# A helical minibinder against a nuclear transport factor 2 family protein

The target is a nuclear transport factor 2 family protein from Sphingomonadales, and the sequence used may be one domain of it.

Target sequence: MRSPDEEAALAVVDRMKEGWQKLDGDLILSLFHDDAVMQSMMKEPYRGKAEIKAMLDGFFAIATAVRMEVLNRRVEGNVVTLERRDHFTARGKSGILPAVGIFEVEDGLIRTWREYYDWGMYERQIAD

The site spans several strands and their neighboring loops, where nonpolar side chains lie among charged ones. The binder, 85 residues long, faces it with two helices.

Starting binder sequence: SDDDDNFDRFVRFLLRFREYAEDVLRRIRDRGDDDDYEYARRAAAELHSEIVRLYRRDRGRLFSDDNVDDLFDYFKRALDRAARR

The two are predicted to dock like this:
């Protein structure tokens, strides 16, 4: 049985998935706090909506399809963990990226979103 | 199930290593050495990528209670070497 905070956190992450699959950068961006942090592993983070928007704009400039295949979905308190295989088409090439995302949700918005995946695998799939 | 337990152990391991890596990077940033900071940050990112690869290889069996502390020491020492260079 889930608490109201847990239900709210899951709902936010479900909407985030919807936004990505629709290639809807405005929907995705609306799910973040103004000062939210998004970071892949320990690479340079995107801090705040302006930097997150720039990242989304860059990705959607080359991506034409995204489907998130969810393998595991966990919630504990305000933290959601989502294991996926992301199926994408970018620069006319299709790829699959296994990834784990960890989301901290506060007041119905994402405070932090950390992604963990094989960086070399990702880079090879998106290379020109 | 065993797969669910292994996934949970993997996630805890990720979070534990991230916390350690953040402490290392904070100490380097306090020294004010941008080149050392960037080198260690890239090493931490690659080590996180390796942790994900290990999980994928066997669905997290390597993160067992019997092995997890030795595995953490391996990753900790790798980052410590990058941070001390």
């Amino acid at each position: 049985m889930r608490s109201p905070d847990e239900e709210a956190a899951l709902a936010v992450v479900d909407r985030m998935k919807e936004g990505w699959q629709k290639l809807d950068g405005d929907l995705i961006l609306s799910l973040f706090h103004d000062d939210a942090v998004m970071q892949s592993m320990m690479k340079e983070p995107y801090r705040g909506k302006a930097e997150i928007k720039a990242m989304l704009d860059g990705f959607f400039a080359i991506a034409t399809a995204v489907r998130m295949e969810v393998l595991n979905r966990r919630v504990e308190g305000n933290v959601v963990t989502l294991e996926r295989r992301d199926h994408f088409t970018a620069r006319g090439k299709s790829g699959i990226l296994p990834a784990v995302g960890i989301f901290e949700v506060e007041d119905g918005l994402i405070r932090t979103w950390r992604e963990y995946y094989d960086w070399g695998m990702y880079e090879r799939q998106i290379a020109d | 199930s065993d797969d669910d337990d292994n996934f949970d152990r993997f996630v805890r391991f990720l979070l534990r290593f991230r916390e350690y890596a953040e402490d290392v990077l904070r100490r380097i940033r306090d020294r004010g050495d941008d080149d050392d900071y960037e080198y260690a940050r890239r090493a931490a990112a690659e080590l996180h990528s390796e942790i994900v690869r290990l999980y994928r290889r066997d669905r997290g069996r390597l993160f067992s209670d019997d092995n997890v502390d030795d595995l953490f020491d391996y990753f900790k020492r790798a980052l410590d070497r990058a941070a001390r260079r």

All structures and outcomes here are predicted, and none is measured. Each variant changes the best design so far and is compared with it.

## The middle of helix 2

Problem. Binder A45 rests against M42 in a target loop. What follows from A to N at position 45?

Solution. The calculation favors this variant, and N45 is carried forward. It lies against the target's M42 and K43 and hydrogen bonds to the backbone of both. The small amide probably helps by pairing with exposed backbone groups, which a methyl group cannot do.

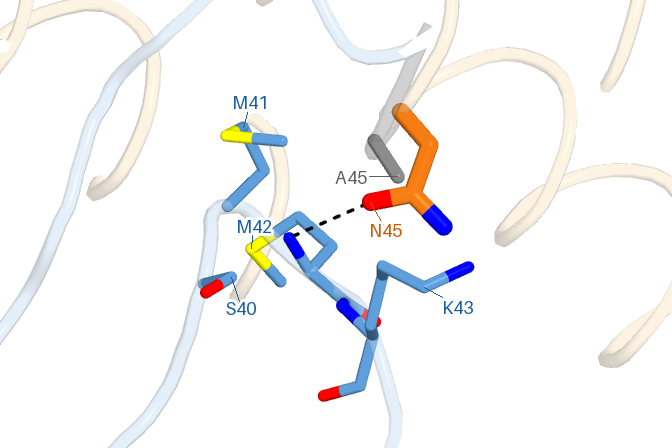
A to N at position 45, with the old side chain gray, the new one orange, and target S40, M41, M42 and K43 blue. Here and below, any dashes link polar atoms that lie close in one sampled model; only those that persist from model to model count as bonds in the text.

## Helix 1 and the target's strands

Problem. Binder L14 sits against the ring of target Y116. How does L to N at position 14 fare?

Solution. It is strongly disfavored by the calculation, so L14 stays. No reliable arrangement of the complex emerges. Asparagine is smaller and polar, and likely makes a poor substitute for leucine's hydrophobic contact with the ring.

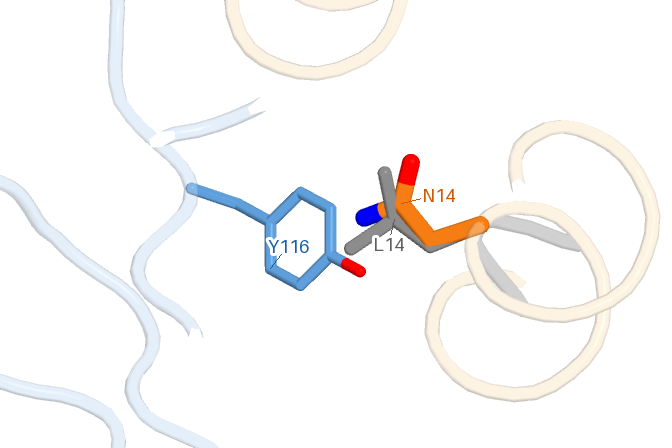
L to N at position 14 beside target Y116, with the variant laid onto the earlier pose.

Problem. What if the binder residue facing target Y116 changes from L to K at position 14?

Solution. The calculation strongly disfavors this too, and it is dropped. The binder cannot be placed with confidence. Lysine has a long hydrocarbon stem, but shielding its charged tip from water is probably costly.

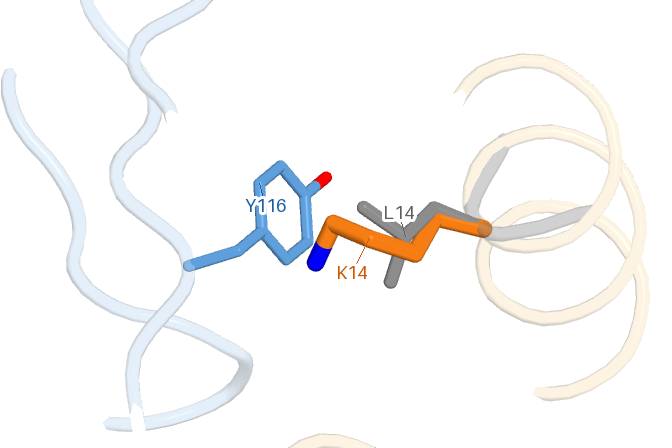
L to K at position 14 near target Y116, overlaid on the earlier pose.

Problem. How does L to F at position 14 compare, replacing the leucine on target Y116 with an aromatic residue?

Solution. This variant is also strongly disfavored and set aside, with no dependable model of its contacts. Hydrophobicity alone seems insufficient: the space may suit leucine's size and branched shape better than a larger, flat ring.

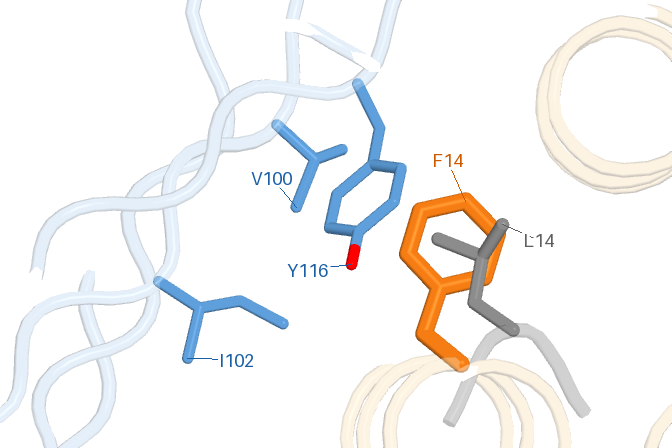
L to F at position 14 with target V100, I102 and Y116.

Problem. Binder E22 forms a salt bridge with target R114. What is the effect of E to D at position 22?

Solution. The change is strongly disfavored by the calculation, and E22 remains. The binder's placement becomes uncertain. Aspartate keeps the charge but has less reach and supports a helix less well; either could contribute, though there are no contacts to settle the matter.

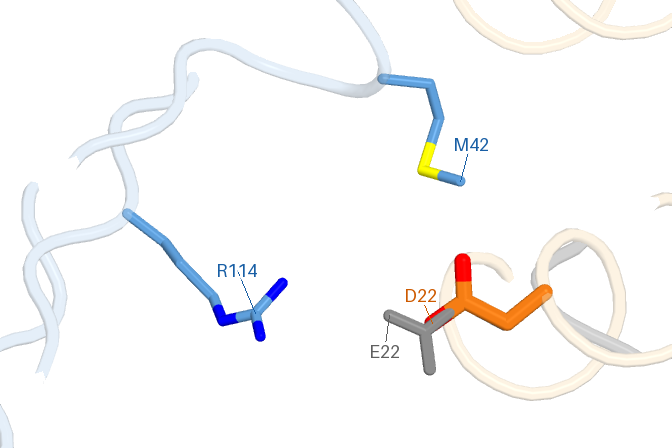
E to D at position 22 near target M42 and R114, overlaid on the earlier pose.

Problem. Binder F10 lies on target V100, binder E22 pairs with target R114, and binder L25 grazes target M42. What comes of combining F to A at position 10, E to L at position 22 and L to V at position 25?

Solution. The calculation strongly disfavors the combination, and none of it is kept. No trustworthy complex is predicted. Lost nonpolar surface, lost charge pairing or a less stable helix might be responsible, but the changes cannot be judged separately.

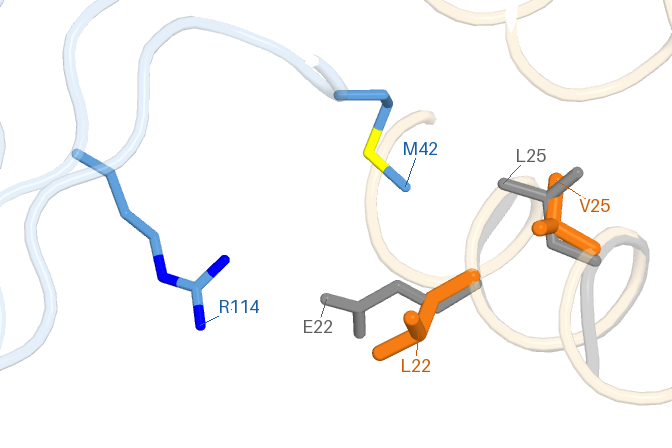
E to L at position 22 and L to V at position 25 near target M42 and R114, overlaid on the earlier pose.

Problem. With binder F10 resting on target V100, what does F to M at position 10 do by itself?

Solution. It is disfavored by the calculation, so F10 stays. Methionine only brushes target V100. A broad ring probably covers this nonpolar spot better than a slender, flexible chain.

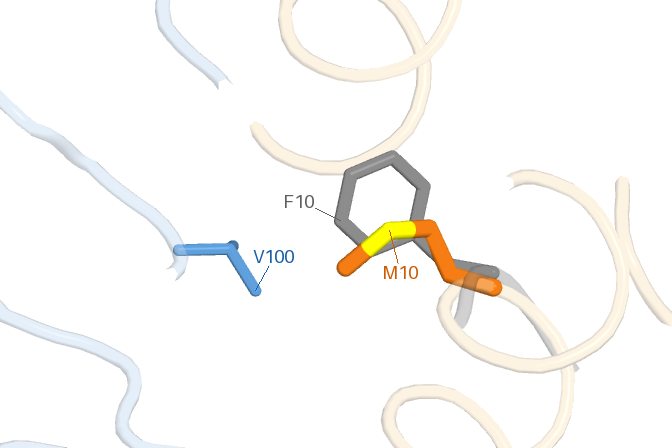
F to M at position 10 beside target V100.

## The start of helix 1 and the end of helix 2

Problem. Binder D4 forms a salt bridge with target R74, binder E50 has no lasting target contact, and binder R56 leans on target P98. How do D to Y at position 4, E to R at position 50 and R to F at position 56 fare together?

Solution. The variant is favored by the calculation, and all three changes join N45. Binder F56 nestles against target E83, P98, A99 and V100, while binder Y4 skims target N72 and R73. Binder R50 finds no regular partner, and binder R59 now lies near the like charge of target R85. The wider packing at position 56 is a tempting explanation, but this variant isolates no single change.

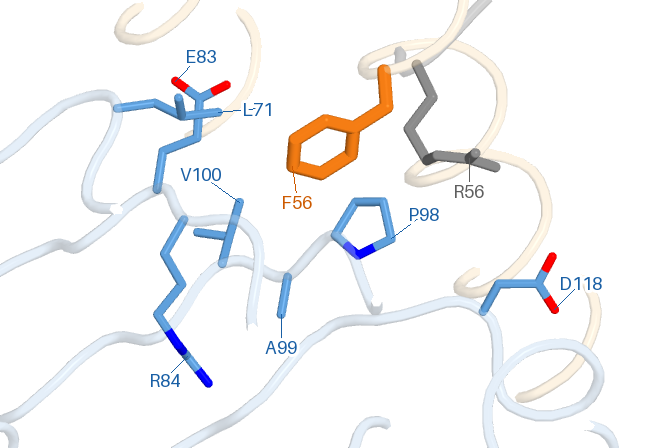
R to F at position 56 among target residues including E83, P98, A99 and V100.

Problem. Binder D2 makes no consistent contact with the target. What happens with D to Y at position 2?

Solution. The calculation is about neutral, and D2 is retained. Tyrosine does not engage the target either, which probably explains why such different side chains perform alike.

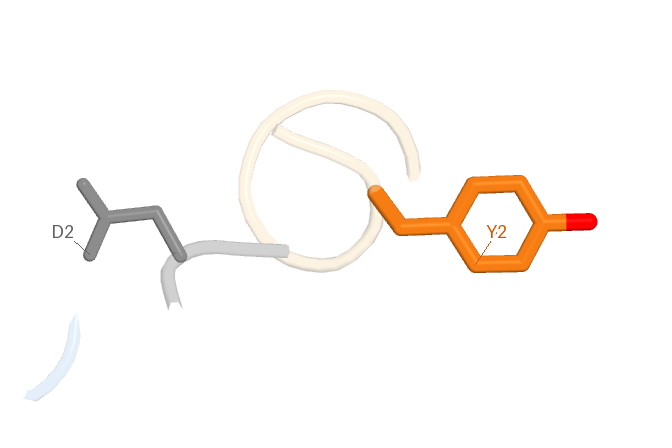
D to Y at position 2, with the old binder laid onto the new pose and no target residue close enough to draw.

## Across both helices

Problem. Binder R18 hydrogen bonds to target Q39, Y116 and the M41 backbone, and lies against target M42 and the similarly charged R114. Binder R41 touches target M42 and bonds to its backbone, while binder S49 touches target D118 and bonds to the target's W119 backbone. What results from R to E at position 18, R to V at position 41 and S to L at position 49?

Solution. The set is strongly disfavored by the calculation and discarded. The prediction cannot settle on a placement. Disrupted hydrogen bonding is a plausible cause, although each change's share is unknown.

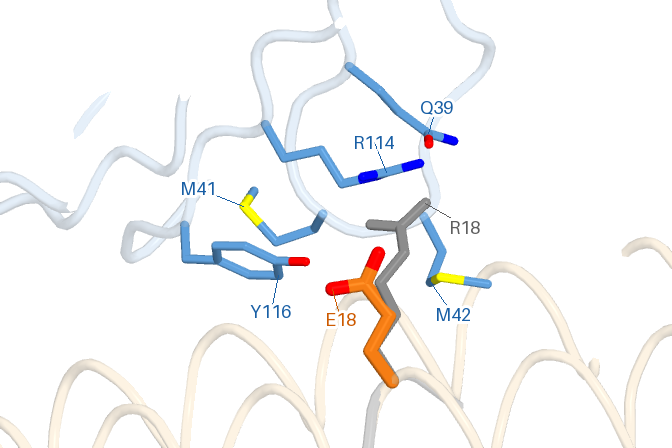
R to E at position 18 with target Q39, M41, M42, R114 and Y116, overlaid on the earlier pose.

Problem. Binder R53, in helix 2, lies along target D118 and forms a salt bridge with it. How does R to L at position 53 compare?

Solution. The calculation disfavors it, and R53 stays. Leucine still touches target D118 but cannot pair with its charge. Elsewhere, binder F7 leaves target V100, and binder N45 and S49 lose their bonds to the target's K43 and W119 backbones. Binder D3 gains a hydrogen bond to target N72, and binder E22 regains its salt bridge to target R114, apparently without offsetting the losses. This acidic loop residue seems to prefer a positive partner.

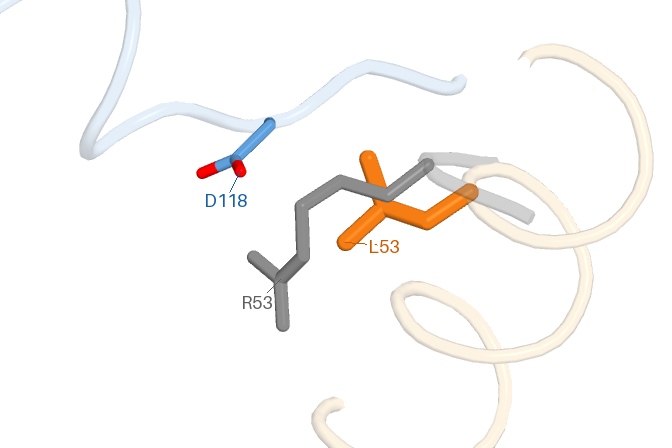
R to L at position 53 beside target D118.

Problem. Binder F56 covers target E83, P98, A99 and V100. What does F to T at position 56 do?

Solution. The calculation rates the two about equally, and F56 is kept. Of those contacts, threonine holds only target P98. The ring's extra packing therefore seems dispensable, which cautions against crediting it for the earlier gain.

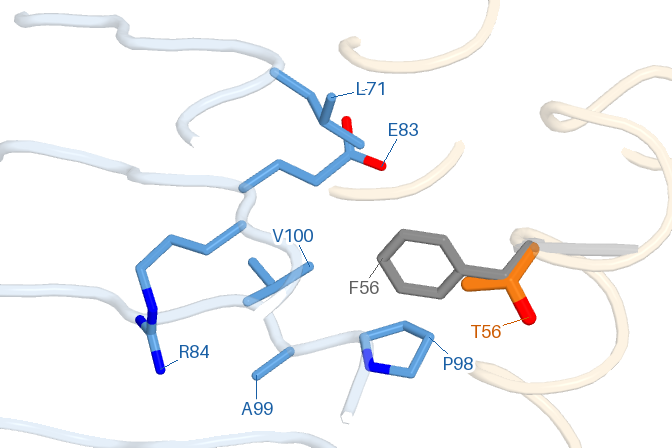
F to T at position 56 with target residues including E83, P98, A99 and V100.

Problem. Binder L14 still meets target Y116. Now that the binder carries Y4, R50 and F56, how does L to K at position 14 fare?

Solution. Once again it is strongly disfavored by the calculation and dropped. Lysine holds no stable target contact, binder F7 loses target R74, and binder R59 moves away from target R85. The repeat suggests that charge is poorly suited to this spot in either background.

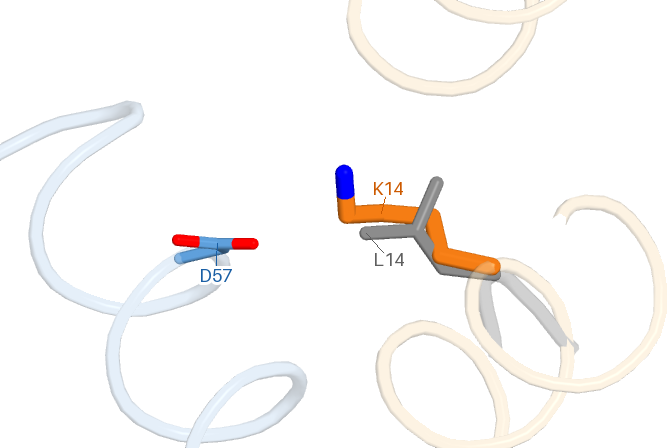
L to K at position 14 with target D57, the old binder laid onto the new pose.

Problem. Binder R18 hydrogen bonds to target Q39, M41 and Y116, binder N45 to the target's M42 and K43 backbones, and binder S49 to the target's W119 backbone. What follows from R to Q at position 18, N to Q at position 45 and S to M at position 49?

Solution. The calculation strongly disfavors the variant, so it is not kept. The binder sits differently: its Q18 rests on target I102, its Q45 grazes target E104 and R114, and its M49 brushes target Q39. The original polar side chains may together set the binder's orientation.

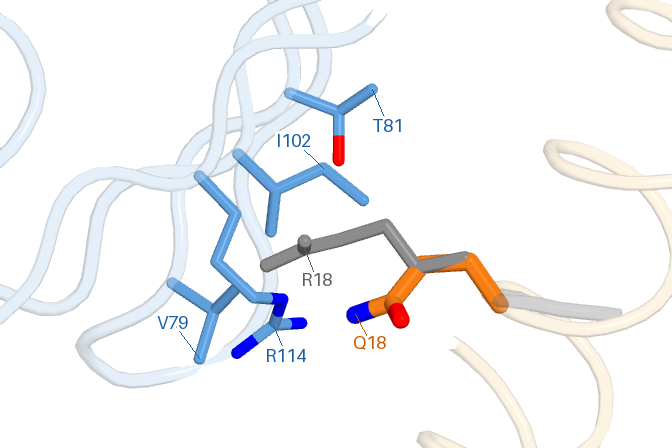
R to Q at position 18 with target V79, T81, I102 and R114, the old binder laid onto the new pose.

Problem. Binder F7, in helix 1, spreads over target N72, R74, T81, E83 and V100. What is the effect of F to E at position 7?

Solution. This change is disfavored by the calculation, and F7 remains. Glutamate touches and hydrogen bonds to target N72 and forms a salt bridge with target R74, but sits near the negative charge of target E83. Lost packing and repulsion probably outweigh the new polar contacts.

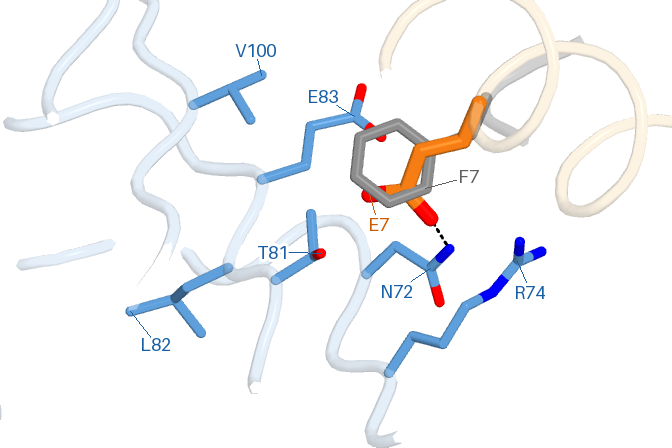
F to E at position 7 among target N72, R74, T81, L82, E83 and V100.

Problem. Binder D2 has no regular target partner, binder E22 now only grazes target M42, and binder N45 bonds to the target's M42 and K43 backbones. How do D to E at position 2, E to L at position 22 and N to F at position 45 fare?

Solution. Together they are disfavored by the calculation, and none is carried forward. Binder F45 presses against target M41, K43 and W119 without the backbone bonds. Binder L15 loses target I102, and binder R18 loses its bond to target M41 and its packing against target M42. Trading hydrogen bonds for bulk may unsettle the fit, though the other changes could contribute.

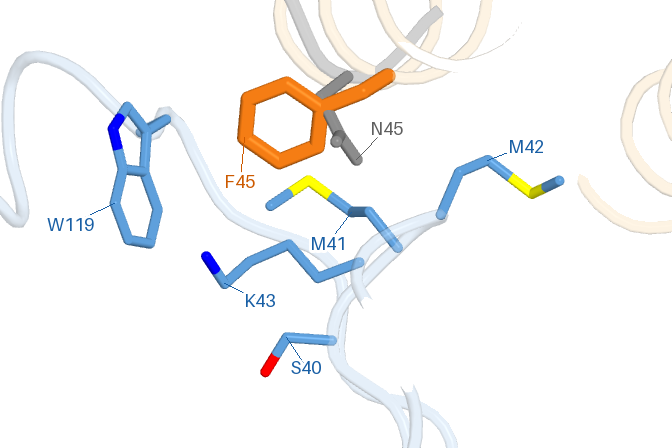
N to F at position 45 with target S40, M41, M42, K43 and W119.

Problem. Binder R42, in helix 2, has no persistent contact with the target. What happens with R to D at position 42?

Solution. The calculation favors it, and D42 is kept. Aspartate has no persistent target contact either, so direct contacts do not explain the gain. An effect on the binder's charge balance is possible.

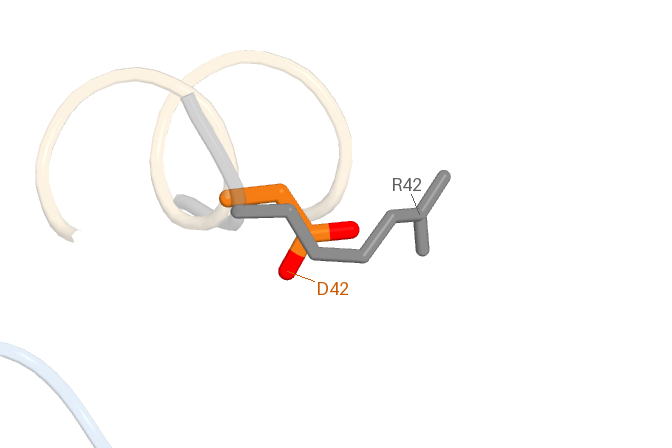
R to D at position 42, with no target residue close enough to draw.

## The whole interface

That last variant is the best overall, and the calculation strongly favors it over the start. It carries D to Y at position 4, R to D at position 42, A to N at position 45, E to R at position 50 and R to F at position 56, and its interface is predicted with confidence.

Final binder sequence: SDDYDNFDRFVRFLLRFREYAEDVLRRIRDRGDDDDYEYARDAANELHSRIVRLYFRDRGRLFSDDNVDDLFDYFKRALDRAARR

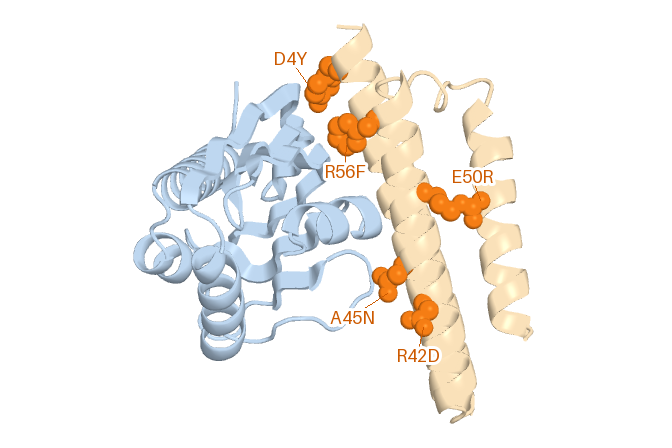
The final complex, with the target pale blue, the binder pale orange and side chains that differ from the start as orange spheres.

Against the target's strands, the predictions favor nonpolar side chains of particular shapes: binder F7 on the patch around target T81, binder F10 on target V100, and binder L14 on target Y116. Binder V11, L15, H48 and V52 add modelled packing, but their alternatives are untested.

Along the target's loops, the predictions favor polar partners: binder N45 for the backbone of target M42 and K43, and binder R53 for the charge of target D118. Binder R18, R41 and S49 supply further hydrogen bonds, though the evidence for keeping them comes from combined changes. Glutamate is preferred to aspartate at binder position 22, while positions 2 and 56 allow some latitude.

For predicted binding, the binder changes to avoid are a polar, charged or aromatic replacement for L14, giving up the rings of F7 or F10, removing the charge of R53, and replacing several hydrogen-bonding side chains at once.